The target was a ketosteroid isomerase homolog from Alphaproteobacteria.

Target sequence: MSDIAELEAAENARCNALMNNDVDGLAAMLADDLAHVHLNGNVDGKDAYLAGVRDRFRFLSVRRDNLQIRVIGDTAVMIGDLIQQTRTLETNTDFDIKAVTTQVWARQNGKWTLNTCHNALPA

Starting minibinder sequence: SEIERAARAILDELLEEARAIAGTGRVSAERLYRLAADARAERSGDPEEREVMDVVEDMIDYRLSPV

All structures were predicted, and every outcome rested on scoring their interfaces rather than on measurement.

## Mutant 1

A29V, Y33D, L64G and V67I were expected to reduce affinity greatly relative to the template, the best design so far and here the starting sequence. In the template, binder A29, Y33, L64 and V67 together covered a hydrophobic target surface that included L39, F95, I97 and L121. The mutant could not be placed reliably, perhaps because aspartate and glycine removed part of that cover.

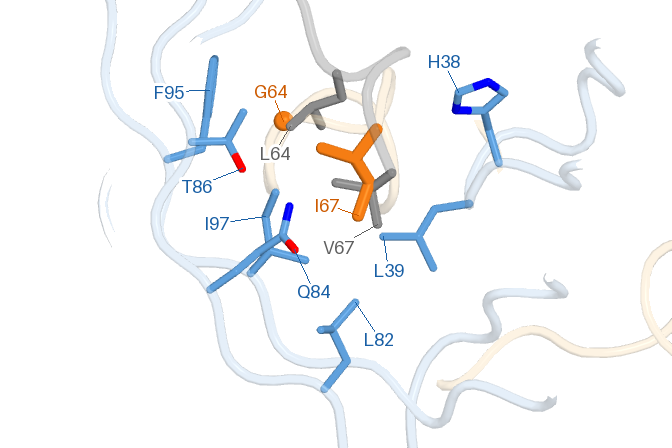
V67I and L64G near target H38, L39, F95 and I97, with old side chains in gray, new ones in orange and target residues in blue. Dashes in these pictures mark polar contacts in a single prediction; the discussion ignores those that don't recur across predictions.

## Mutant 2

The pair L15H and R63Y was far inferior by the score. Binder L15 and R63 had both rested against target F95, from the first and third helices respectively. No dependable binding mode emerged, so the contacts could not explain the decline.

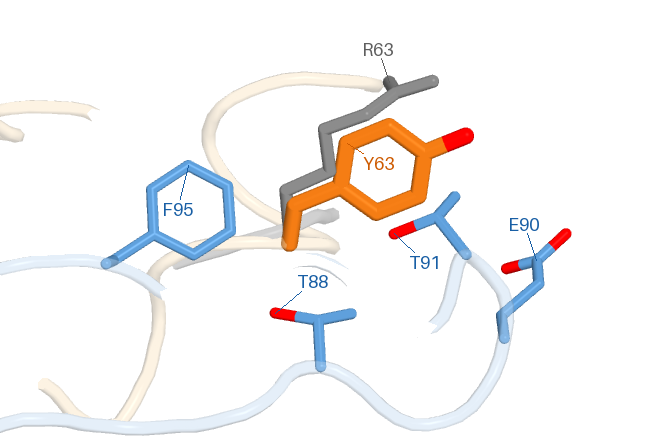
R63Y beside target T88, E90, T91 and F95.

## Mutant 3

Combining L15Y, R26A, E30S and V67F was expected to reduce affinity sharply. Binder R26 had formed a salt bridge with target D96, while the terminal V67 lay against target L39, I97 and N119. Alanine cannot form that bridge and phenylalanine may have been too bulky, although the mutant's placement was too uncertain to tell.

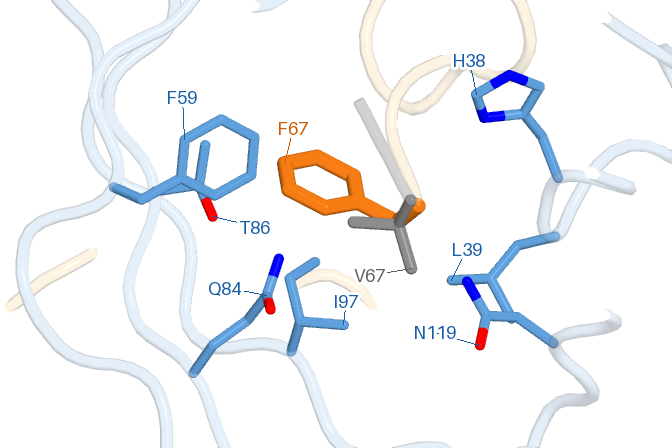
V67F among target H38, L39, I97 and N119.

## Mutant 4

By the score, the mutant carrying V27L, E30M, R34A and L64I was markedly inferior. Binder V27 had paired its backbone with target D94 and D96 and, like binder L64, contacted target F95. Alanine could not preserve the hydrogen bond from binder R34 to the backbone of target P122, but without a credible complex the cause remained unresolved.

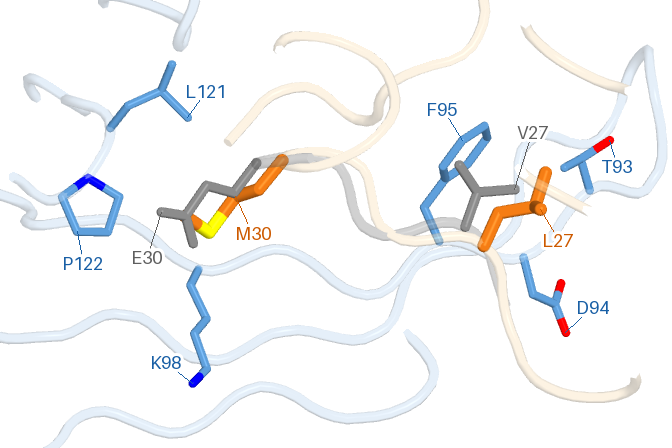
V27L and E30M with target D94, F95, L121 and P122.

## Mutant 5

A large reduction in affinity was expected from V27L, Y33R, Y62K and S65E. Binder Y62 had lain against target R56 and hydrogen-bonded to target E90, and binder S65 had bonded to target H38 and R56. The mutant's position was uncertain; one plausible cost was the charge introduced where binder Y33 had covered target L39 and L121.

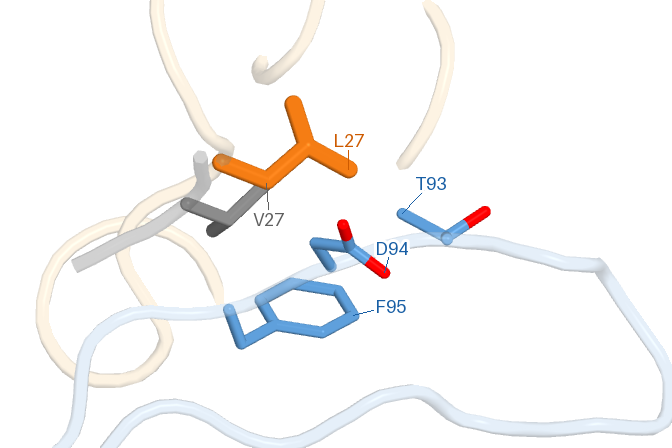
V27L alongside target T93, D94 and F95.

## Mutant 6

R26K, E30T and R63K yielded a mutant that was inferior by the score. Binder K26 gained a hydrogen bond to target Q85 but lost the salt bridge with D96. Binder K63 exchanged packing against target T91 for a hydrogen bond, and position 30 stayed peripheral. The new bonds apparently did not compensate for the losses.

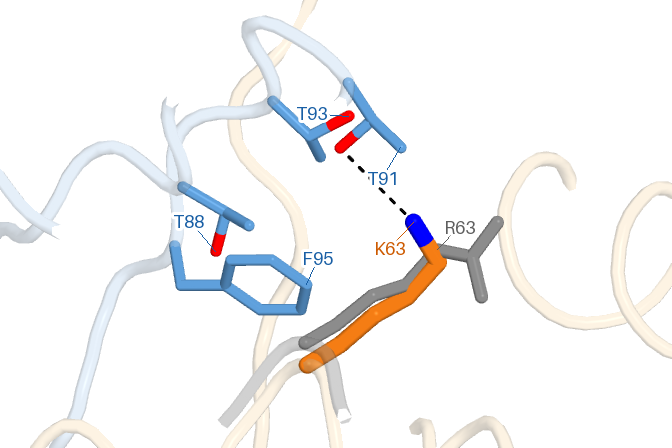
R63K near target T88, T91, T93 and F95.

## Mutant 7

With L32P and S65N, affinity was expected to fall steeply. Binder L32 had only grazed target F95, but it lay within the second helix, which proline could distort. S65N also altered the side chain that had bonded to target R56. The prediction gave no trustworthy arrangement in which to separate these effects.

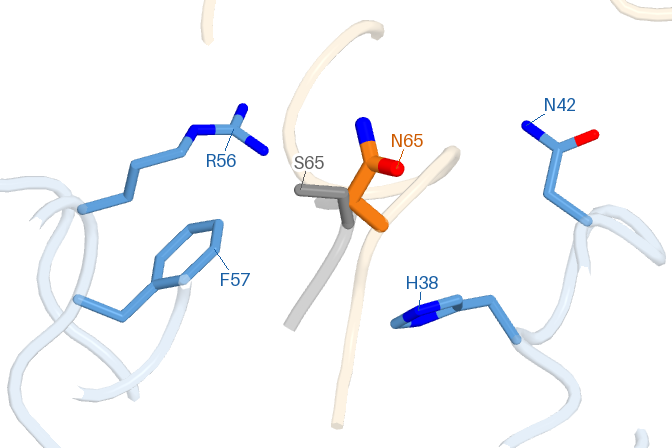
S65N with target H38, N42, R56 and F57.

## Mutant 8

The set S28I, D61T, Y62L and L64D proved far inferior by the score. Binder D61 and Y62 had hydrogen-bonded to target N40 and E90 respectively, and binder L64 had contacted target F95. The mutant had no reliable orientation, though a carboxylate facing that aromatic ring would probably be costly to desolvate.

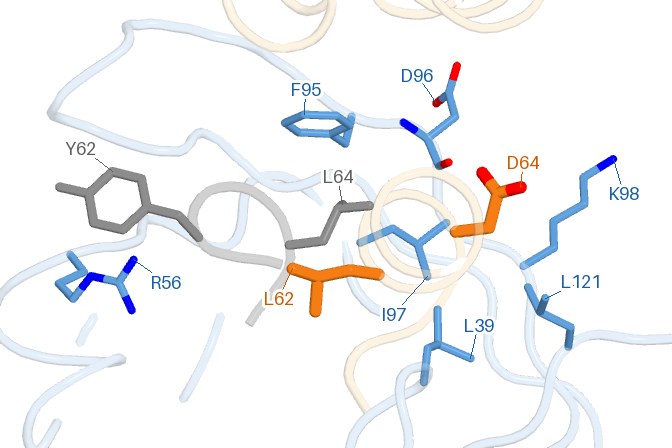
Y62L and L64D, with the mutant overlaid on the template's pose, near target R56, F95 and I97.

## Mutant 9

S65A and P66S, in the binder's C-terminal tail, were expected to enhance affinity greatly. Binder A65 gave up the hydrogen bond to target R56, kept its backbone bond to H38 and packed against F57. Whereas proline had contacted only target F57, binder S66 also reached F59 and T86, bonding to T86 through its hydroxyl and to Q84 through its backbone. These small residues seemed to seat the tail better in a site that was both aromatic and polar. The double mutant became the template.

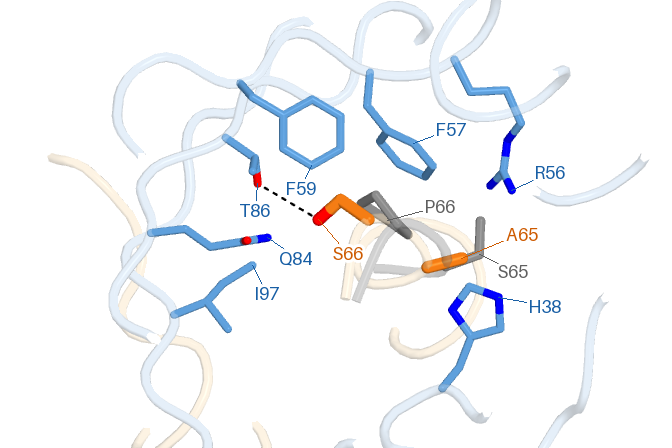
P66S and S65A among target H38, F57, F59, Q84 and T86.

## Mutant 10

Against the new template, V27I, D61I and R63E were far inferior by the score. Binder I27 retained its backbone pairing, but I61 lost the hydrogen bond to target N40. Binder E63 bonded to target T91 while ceasing to pack against T88 and F95, so reduced coverage of that ring may have contributed.

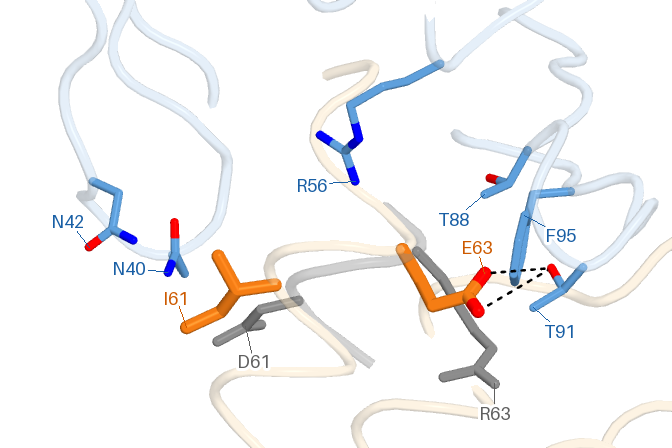
R63E and D61I near target N40, T88, T91 and F95.

## Mutant 11

R63L together with the reversion S66P was expected to reduce affinity. Binder L63 preserved the backbone bond to target T88 and the contact with F95. Binder P66 still met target F57 and F59 but no longer bonded to Q84 or T86, which suggested that serine's polar contacts mattered.

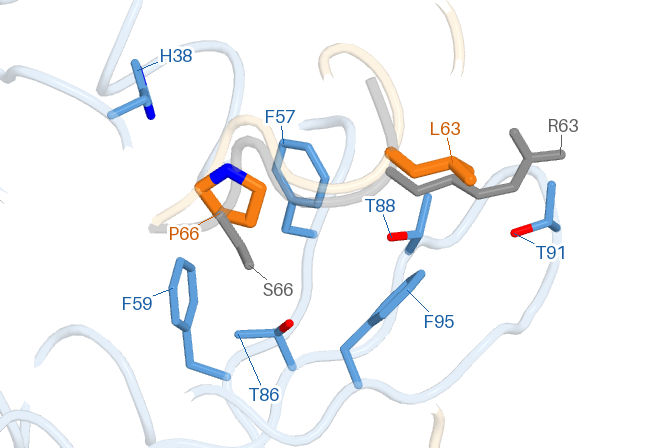
S66P and R63L with target F57, F59, T86, T88 and F95.

## Mutant 12

The substitutions R26K and L64I were markedly inferior by the score. Binder K26 lost the salt bridge with target D96 and the contact with F95, while I64 no longer reached target I97. The tail also loosened, losing contacts with target F57 and Q84. Lysine had failed to reproduce arginine's bridge in mutant 6 as well, implying that positive charge alone was insufficient.

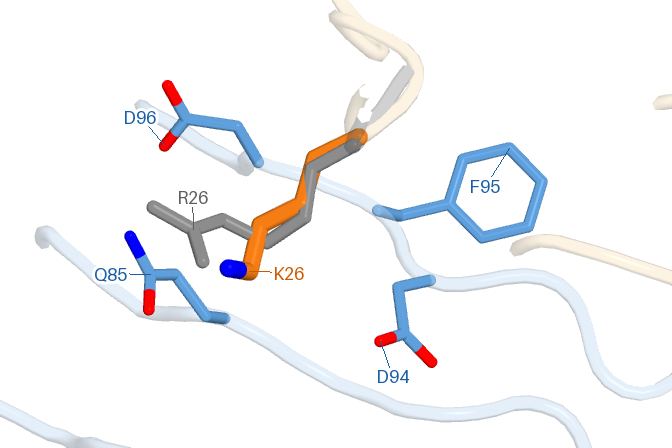
R26K beside target Q85, D94, F95 and D96.

## Mutant 13

Introducing R34M, Y62H, S66I and V67M was expected to reduce affinity substantially. Binder I66 left target F59, Q84 and T86 for H38, Y49 and G52, while binder M67 moved from target L39 toward F57, T86 and F95. The larger side chains apparently forced the tail to rearrange. Binder H62 still bonded to target R56 and E90 but lacked tyrosine's packing.

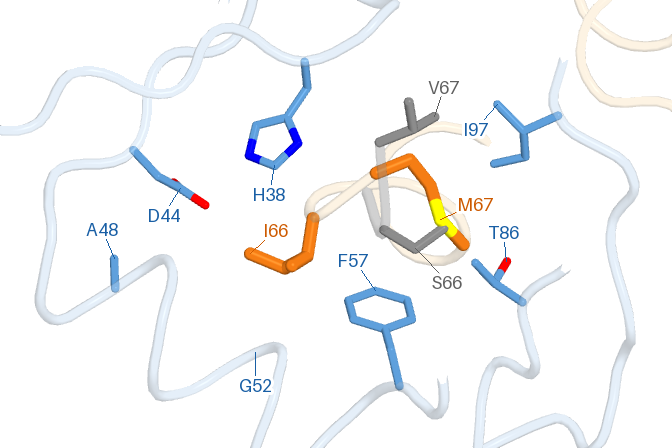
V67M and S66I among target H38, G52, F57, T86 and I97.

## Mutant 14

Y62D paired with S66P was far inferior by the score. Binder D62 kept only the backbone bond to target R56, losing tyrosine's packing and its bond to E90. Binder P66 maintained the packing at its site but again forfeited the bonds to target Q84 and T86. Either loss could have contributed.

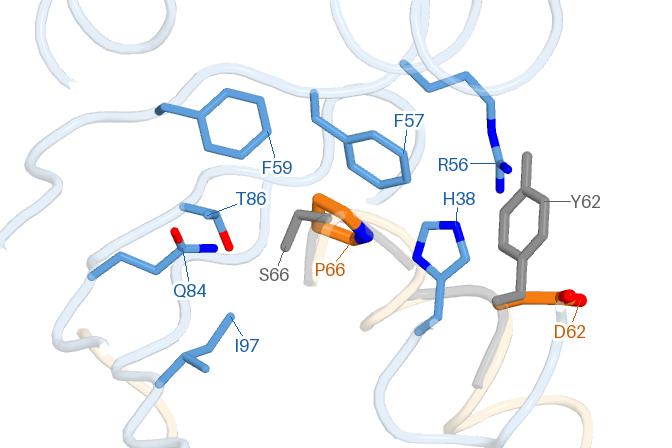
S66P and Y62D near target R56, F57, Q84 and T86.

## Mutant 15

L15M, Y62D and R63Q were together superior by the score. Binder M15 extended its contacts from target F95 to T93, and binder Q63 bonded to target T91 while remaining against F95. This time binder D62 formed a salt bridge with target R56, despite the nearby like charge of target E90. Binder T24 also gained a bond to target D96, whereas those from binder D61 to target N40 and from binder S66 to target Q84 disappeared. Given mutant 14, any benefit of aspartate probably depended on context. All three substitutions entered the template.

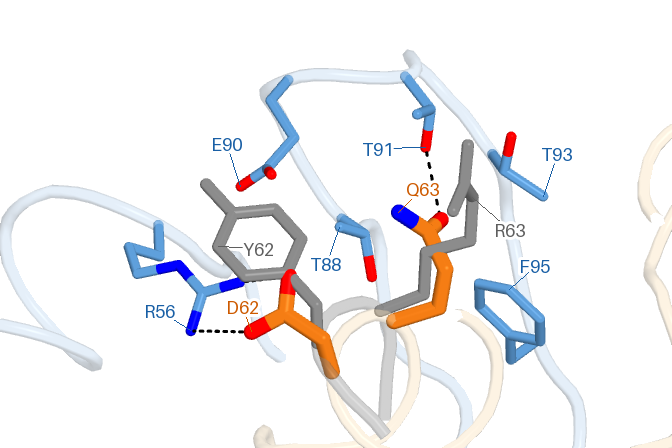
R63Q and Y62D with target R56, T88, E90, T91 and F95.

## Mutant 16

Affinity was expected to drop greatly with R8H, A29T, L64R and S66N. Binder T29 kept its backbone pairing with target D96, but R64 only skimmed the surface where leucine had packed against target F95 and I97. Binder N66 turned from target F59 and T86 toward H38. The changes at 64 and 66 were thus the likelier causes.

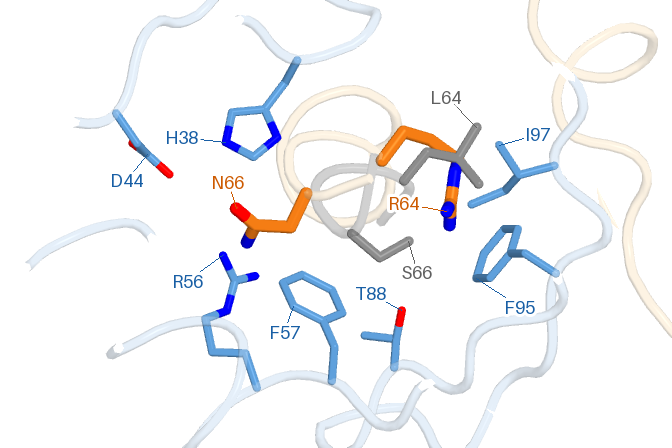
S66N and L64R near target H38, F57, T88, F95 and I97.

## Mutant 17

The combination of M15K, E17R, R31M and E49Q was expected to enhance affinity. Binder K15 relinquished target F95 but added a hydrogen bond to T93, a suitable partner for its amine. Binder V27 and Q63 gained packing against target T93 and T88 respectively. The other three substituted positions made no persistent target contact, so the contacts did not explain any part they played. All four were carried forward.

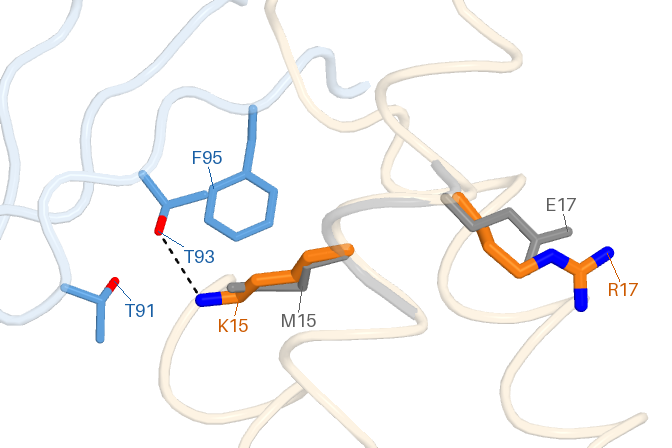
M15K and E17R with target T91, T93 and F95.

## Mutant 18

R19E, R26I, D62Q and S66A produced a mutant far inferior by the score. Binder I26 and Q62 lost the salt bridges with target D96 and R56, and A66 lacked the hydroxyl that had bonded to target Q84 and T86. The binder shifted, gaining contacts with target L39, N40 and T91 while its K15 and T24 lost their hydrogen bonds. Removing several polar anchors at once probably permitted this movement.

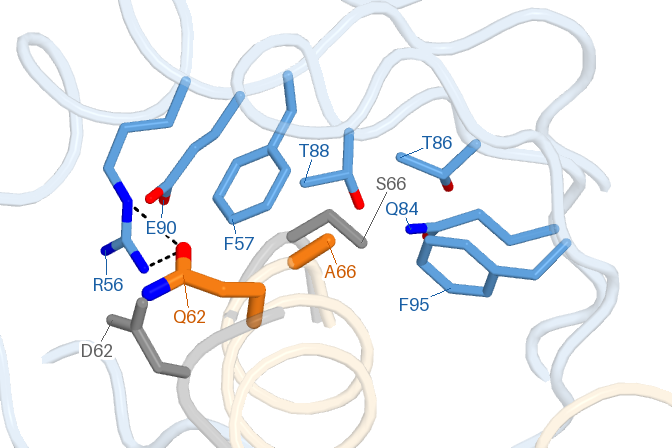
S66A and D62Q among target R56, F57, Q84, T86 and E90.

## The resulting design

The best design overall was mutant 17, which carried L15K, E17R, R31M, E49Q, Y62D, R63Q, S65A and P66S. It was far superior to the starting design by the score, and its interface was predicted with confidence.

Final sequence: SEIERAARAILDELKERARAIAGTGRVSAEMLYRLAADARAERSGDPEQREVMDVVEDMIDDQLASV

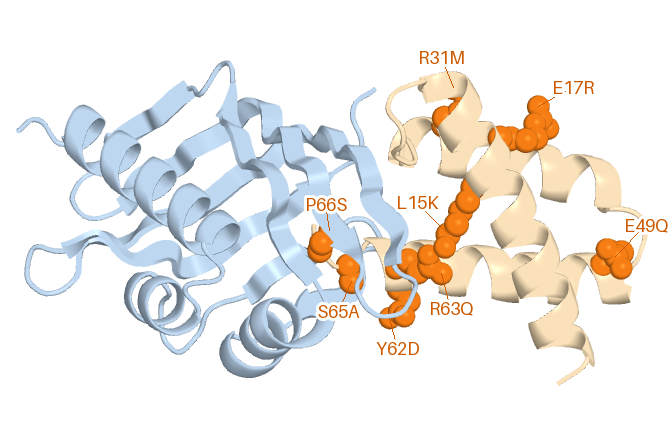
The whole final complex, with the target in pale blue, the binder in pale orange and side chains that differ from the start as orange spheres.

The predictions favored a binder with a compact C-terminal tail: alanine at 65 against target F57, serine at 66 bonding to target Q84 and T86, and valine at 67 against target L39 and I97. They also favored a second anchor, in which the backbones of binder V27 and A29 paired with the target strand at D94 and D96 while arginine at 26 bridged to target D96. Between these anchors, leucine at 64 covered target F95 and I97. Around them, the preferred design placed lysine at 15, aspartate at 62 and glutamine at 63 opposite target T93, R56 and T91 respectively.

The predictions disfavored mutants that replaced binder R26 or L64, enlarged the tail residues, restored proline at 66 or put proline in the second helix. Even conservative exchanges such as R26K and L64I appeared only in inferior mutants. Because substitutions were always made in groups, each of these positional preferences remained an inference.